# Side-chain changes in a minibinder against an ADF-H domain-containing protein

The target was an ADF-H domain-containing protein from Euteleostomi.

Target sequence: MSTLNVSSDFFSEGVIKVFNDMKKCKKAVLFCLSEDKKNIILEEGKEILVGDVGQTVDDPYTTFVKMLPDKDCRYALYDATYETKESKEEDLVFIFWAPESAPLKSKMIYASSKDAFKKKPTGIKHELQANCYEEIKDRCTLAEKLGGSAVISLEGKPL

Starting minibinder: ERFRRLRDLNEAGREVLRVMREFLDLLFRQHGDLFRRFRDRGSFEDVAQELTVDAYERSGGDFDAFLDLFAEKVERFLRRLRRFFRR

Here is the predicted structure of the unmutated complex.
Amino acid sequence: MSTLNVSSDFFSEGVIKVFNDMKKCKKAVLFCLSEDKKNIILEEGKEILVGDVGQTVDDPYTTFVKMLPDKDCRYALYDATYETKESKEEDLVFIFWAPESAPLKSKMIYASSKDAFKKKPTGIKHELQANCYEEIKDRCTLAEKLGGSAVISLEGKPL
Amino acid sequence: ERFRRLRDLNEAGREVLRVMREFLDLLFRQHGDLFRRFRDRGSFEDVAQELTVDAYERSGGDFDAFLDLFAEKVERFLRRLRRFFRR
């Protein structure tokens, strides 16, 4: 027994491409474990496009929260639009969704892969871990990470 | 002692210990009430380290086998704790 590959599972080529595209056209994306649990991959069908906001997606934050499964972990990249008294801001947020009902093996893999995942994308400004829907549904939870009490709105909704 | 030997191993041993620590941090955030009932987080960390060493040694160098073994050991430990404290 000479080597264990505990956190260096190869990220799929698609994950890197999605991150590069995130800056231009995506409001939110989810990532999950591949079926063999060796890779973090884009979760197909789990995205919000910038062009959809105000068209088919009325409230992108509520829509994003609804995409999160109650019994497994996910990573997400969310492009948060928020206001302070001084300015309107747009920052990329890394979200680790780790619900209490997720399998322990899943929690271990996601928890141990998190730092490696975060290092690949450039431009992540904030990080949030959420363990239950009550926590992440509350916009104040994310607002605290974005700028604390200085944040007065998230996605056009007053806090 | 066994934990110190794992920590002194090559890069693979250090990665296994990192996995344990990251997972323990998550568990503490999710189950802080269990830690408070112990009144000694250090004792919980010692148990987790022993479970990690046992799973690592039995994995035969296969990371997926390590994860399966460690998850099984942790789940049994948590079930025993819950019975003991009658949540």

All structures and outcomes here are computed predictions, and none was measured in an experiment.

## Design 1: R18A and L27Q

Both changes were in binder helix 2, where R18 hydrogen-bonded to the backbone of target S112 and L27 only grazed target L104. The design greatly underperformed the reference (the best design so far, here the start) in silico. No reliable complex emerged. Alanine cannot make a side-chain hydrogen bond, though glutamine in place of a hydrophobic leucine could also have been responsible.

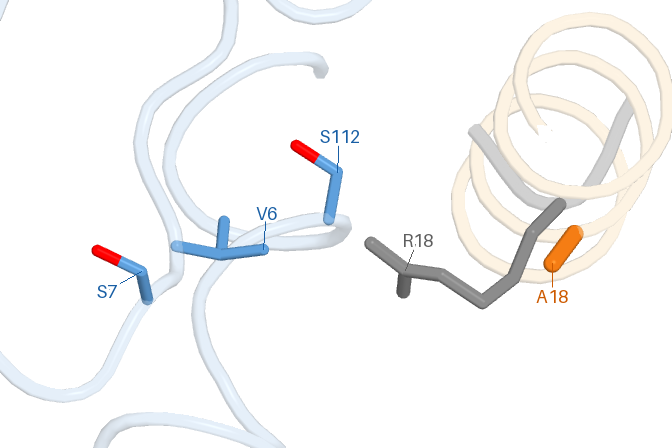
R18A near target V6, S7 and S112, with the old side chain in gray, the new one in orange and target residues in blue. The close-ups each come from a single predicted structure, whose polar contacts are dashed; the text follows the consensus of the predictions, so the two can differ.

## Design 2: N10E and Y56F

Binder loop residue N10 had no consistent target contact, while Y56 in helix 4 rested against target L4. The pair was predicted to be neutral, and the reference stayed. Neither new residue touched the target steadily, and binder L26 picked up target F96 and A111. The tyrosine's contact seemed dispensable.

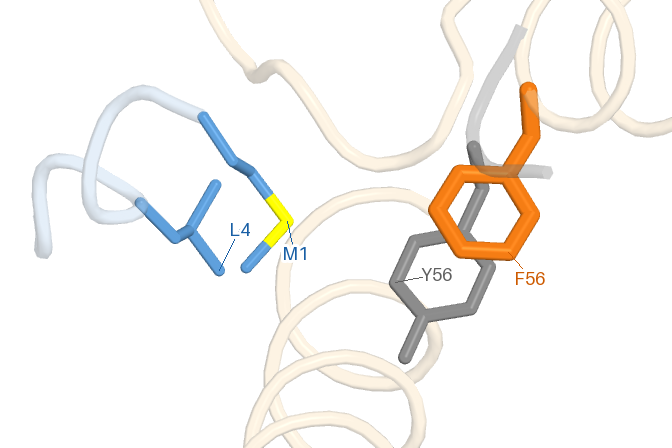
Y56F beside target M1 and L4.

## Design 3: R2P, A12N and F23I

R2 in binder helix 1 had no stable contact. In helix 2, A12 touched target T3, and F23 lay against target L104, K107 and M108. The predicted effect was negative, and the binder could not be placed with confidence. Isoleucine may have covered that patch less well than an aromatic ring, but the other changes clouded the cause.

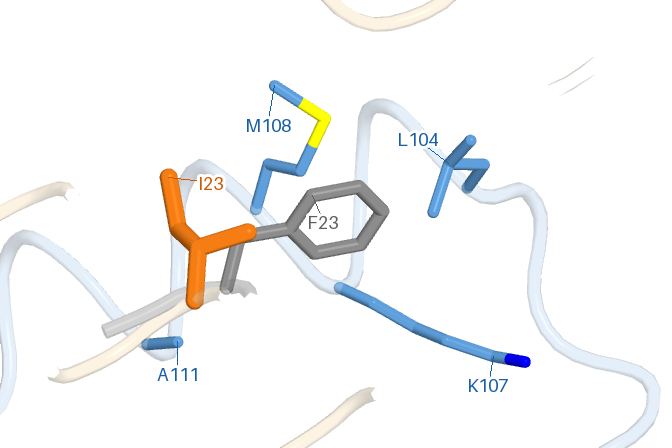
F23I facing target L104, K107, M108 and A111.

## Design 4: L26Q and L78F

L26 in binder helix 2 packed against target A98 and K107, and L78 in helix 5 just brushed target L104. These changes were predicted to be highly deleterious, leaving no trustworthy binding mode. A polar amide may have suited L26's nonpolar contacts poorly, or the larger F78 may have crowded its neighbors.

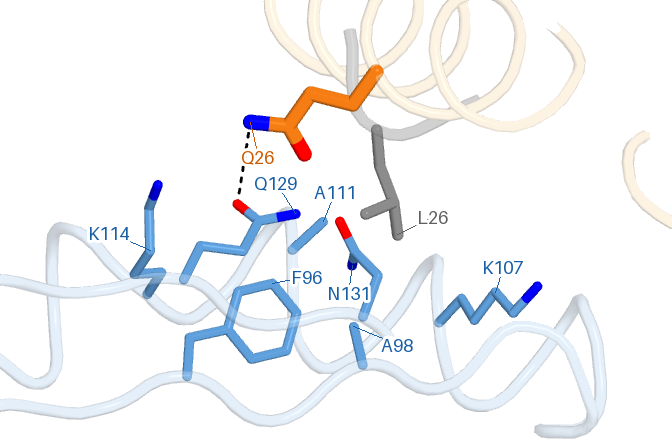
L26Q among target F96, A98, K107 and A111.

## Design 5: E22Q, G61W and D64Y

E22 in binder helix 2 touched target A111 and S112, close to the like charge of target D115. Loop residue G61 skimmed target M1 and L4, and D64 in helix 5 formed a salt bridge with target K105. The combination was predicted to be harmless but no improvement, so it was not kept.

Q22 retained S112, W61 hardly reached M1, and Y64 leaned on target K38. Binder L26 again gained target F96 and A111. Relieving the repulsion may have offset the lost salt bridge, or neither mattered much.

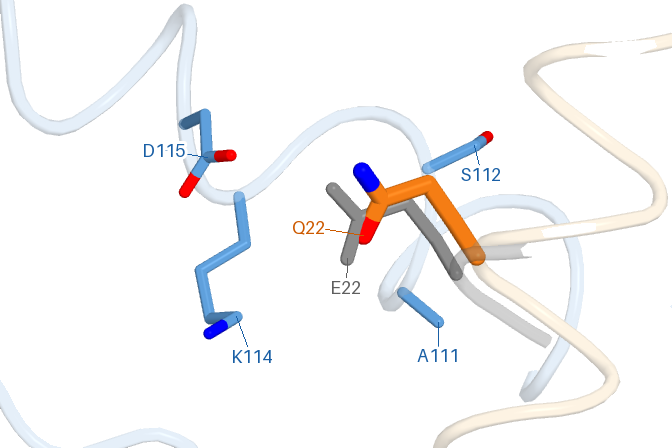
E22Q near target A111, S112 and D115.

## Design 6: R29L, G61L and D64S

R29 in binder helix 2 lay against target Q129 and hydrogen-bonded to it. G61 was near the target's N-terminus, and D64 paired with target K105. This design underperformed in silico and gave no dependable complex. Since design 5 had tolerated other replacements at 61 and 64, the lost hydrogen bond at 29 was a plausible, unproven cause.

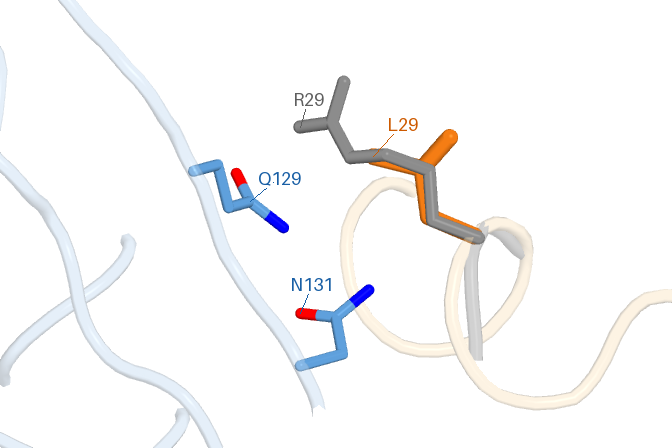
R29L beside target Q129 and N131.

## Design 7: F23I and F63N

Binder F23 covered target L104, K107 and M108, while F63 in helix 5 contacted target V6. The predicted effect was strongly negative. There was no convincing pose to inspect, but removing both rings probably stripped too much hydrophobic surface from the interface.

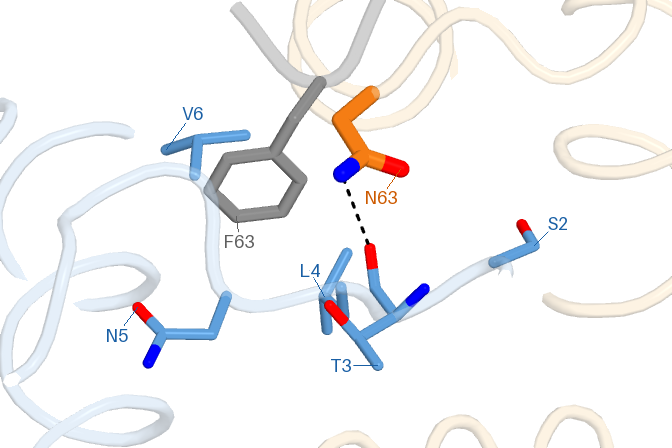
F63N near target L4, N5 and V6.

## Design 8: R18H and E22S

Binder R18 bonded to the backbone of target S112, and E22, one helical turn along, sat on target A111 and S112 near D115. The design outperformed the reference in silico and replaced it.

H18 kept the hydrogen bond and also packed against S112, while S22 held both of its predecessor's contacts without the negative charge. Binder L26 gained target F96 and A111, and target M108 traded binder L67 for A71. Shorter side chains may have let helix 2 settle more snugly. Charge removal alone was a weaker explanation, since the design with E22Q had been neutral.

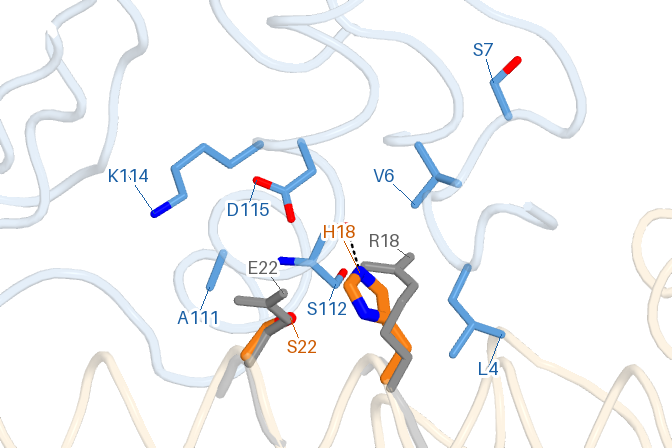
R18H and E22S around target A111, S112 and D115.

## Design 9: E15P, S22T and Q30E

In binder helix 2, E15 touched target T3, and S22 touched target A111 and S112. Q30 hydrogen-bonded to target K107 and the A98 backbone, and packed against K107 and N131. The changes were predicted to be very harmful, and no credible complex formed. Proline could have distorted the helix, glutamate lacks glutamine's hydrogen-bond donor, and threonine added bulk, so the blame could not be assigned.

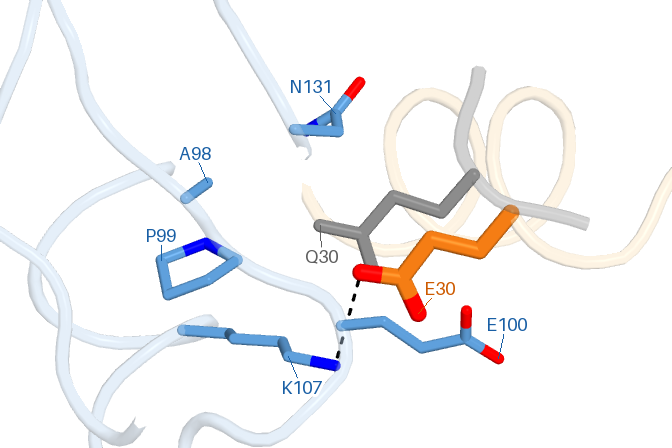
Q30E near target A98, K107 and N131.

## Design 10: V74T

V74 in binder helix 5 packed against target L104. This single change was predicted to be beneficial and was carried forward. Threonine, which has nearly valine's shape with a hydroxyl replacing a methyl, still touched L104. The contacts did not explain the gain.

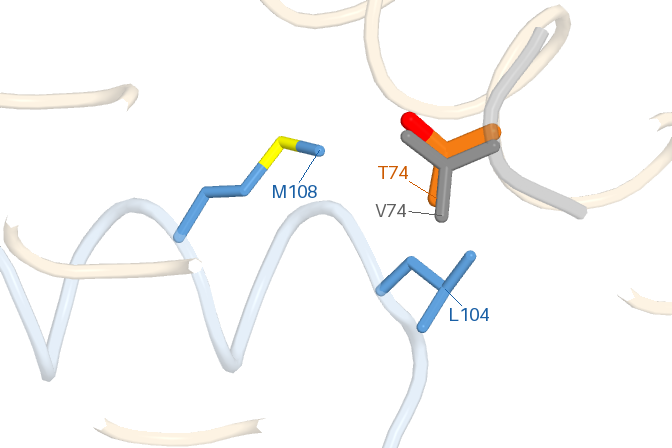
V74T beside target L104 and M108.

## Design 11: R29D, F35T and F63M

Binder R29 bonded to target Q129 but was also close to positively charged target K114. F35 in helix 3 made no lasting contact, and F63 now rested on target L4. The predicted effect was positive, making this the new reference.

D29 hydrogen-bonded to both Q129 and target N131, and the repulsion was gone. T35 remained off the interface, while M63 kept L4 and was joined there by binder L67. The improved polar pairing offered a likely reason, although no change was tested alone.

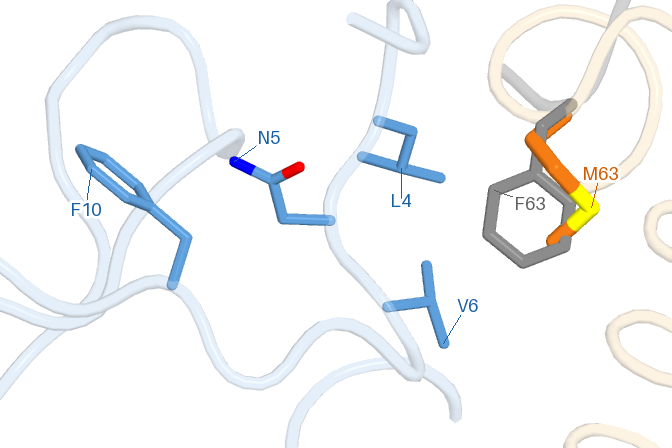
F63M near target L4, V6 and F10.

## Design 12: Y56F, T74V and E75D

Binder Y56 no longer had a steady target contact. In helix 5, T74 touched target L104 and M108, and E75 touched L104. The set was predicted to be neutral and was not adopted. F56 stayed clear of the target, and V74 and D75 preserved the old contacts. Restoring valine had no evident cost here, suggesting that threonine's advantage depended on context.

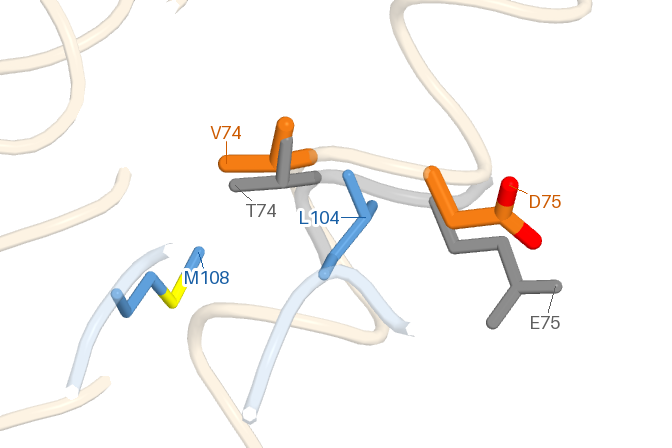
T74V and E75D by target L104 and M108.

## Design 13: F23I and T74V

Binder F23 and T74 shared target L104 and M108, with F23 also reaching target K107. The design underperformed the reference in silico. I23 touched the same residues as the ring had, but V74 lost M108 and binder D64 lost its salt bridge to target K105. Every design containing F23I had fared worse, whereas T74V had appeared in a neutral one, so a poorer fit at 23 was the likelier cause.

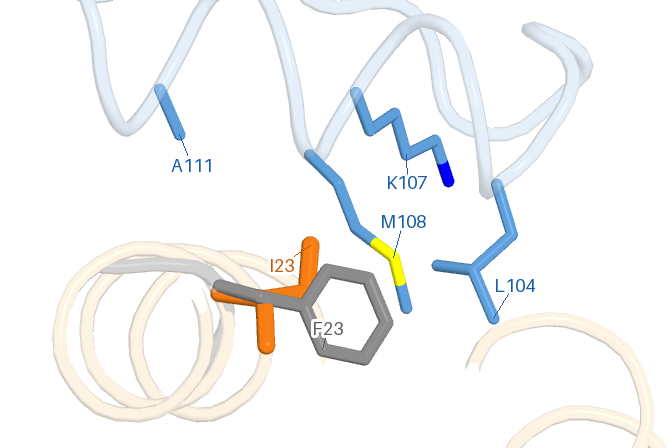
F23I against target L104, K107 and M108.

## Design 14: E15R and V19G

In binder helix 2, E15 by now lacked a regular contact, while V19 packed against target M108 and S112. The pair was predicted to be severely deleterious.

R15 found no steady partner, G19 scarcely met S112, and the binder shifted. Its H18 lost target S112 and its S22 lost target A111, despite new contacts elsewhere, including a salt bridge from binder D64 to target K38. Glycine probably left a gap and weakened the helix.

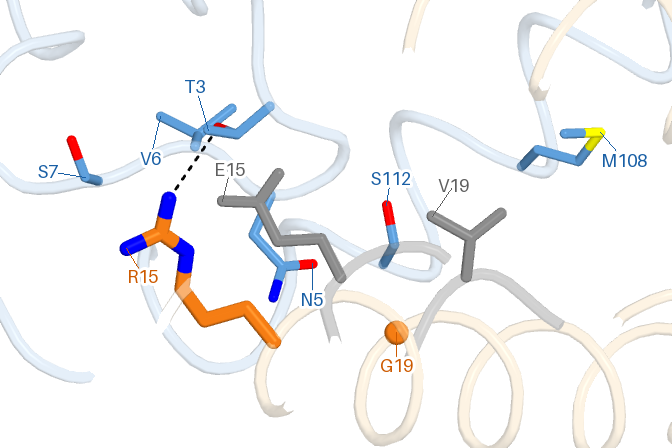
E15R and V19G near target V6, M108 and S112.

## Design 15: V19Q and D29M

Binder V19 sat on target M108 and S112, and D29 hydrogen-bonded to target Q129 and N131. The predicted effect was large and negative.

Q19 bonded to the backbone of target L4 and, through its own backbone, to S112, but valine's packing was gone. M29 only grazed Q129 and N131, and binder H18 and S22 both lost S112. New contacts with target S2, L4 and K38 apparently could not make up for a polar residue at a nonpolar site and the reverse at a polar one.

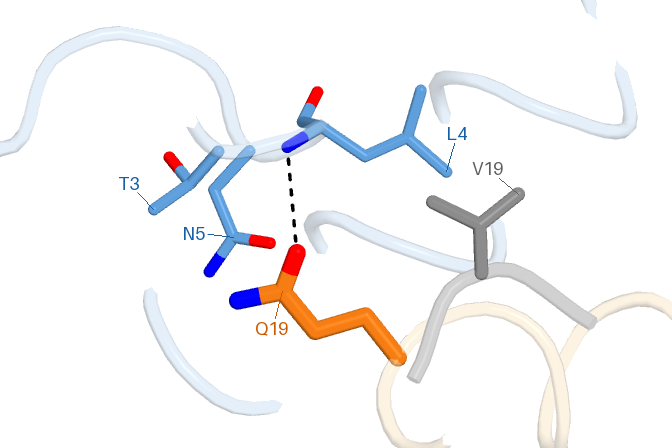
V19Q near target T3, L4 and N5, with the old binder overlaid on the new pose.

## The best design

Design 11 was the best overall, carrying R18H, E22S, R29D, F35T, F63M and V74T. It far outperformed the start in silico and had a confidently predicted interface.

Final sequence: ERFRRLRDLNEAGREVLHVMRSFLDLLFDQHGDLTRRFRDRGSFEDVAQELTVDAYERSGGDMDAFLDLFAEKTERFLRRLRRFFRR

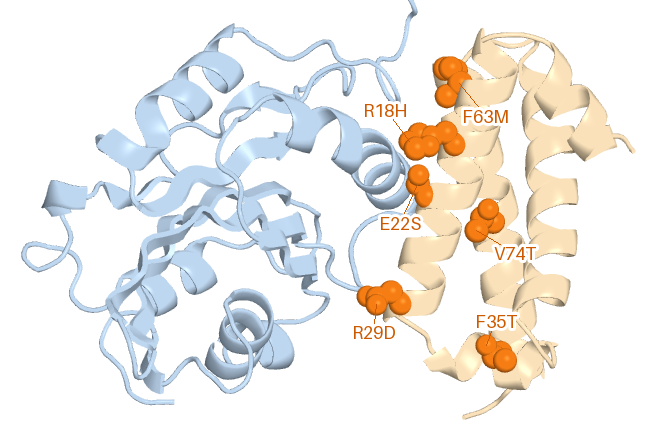
The whole final complex, with the target in pale blue, the binder in pale orange and side chains that differ from the start as orange spheres.

## What this target wants from a binder

The predictions favored binder helices 2 and 5 covering the target helix from L104 to S112. The nonpolar center called for a compact hydrophobe at binder position 19, an aromatic at 23 and leucine at 26. Binder L67, F70, A71 and T74 completed that surface, and methionine at 63 suited target L4.

Around it, the predictions favored polar side chains: histidine at binder position 18 and a small serine at 22 for target S112, aspartate at 29 for target Q129 and N131, and glutamine at 30 for target A98, K107 and N131. Binder D64 and D68 paired with target K105, though D64 appeared replaceable.

Judging from designs with several changes at once, the things to avoid were glycine or glutamine at 19, isoleucine at 23, polar amides at 26 or 63, nonpolar residues at 29, and proline within helix 2.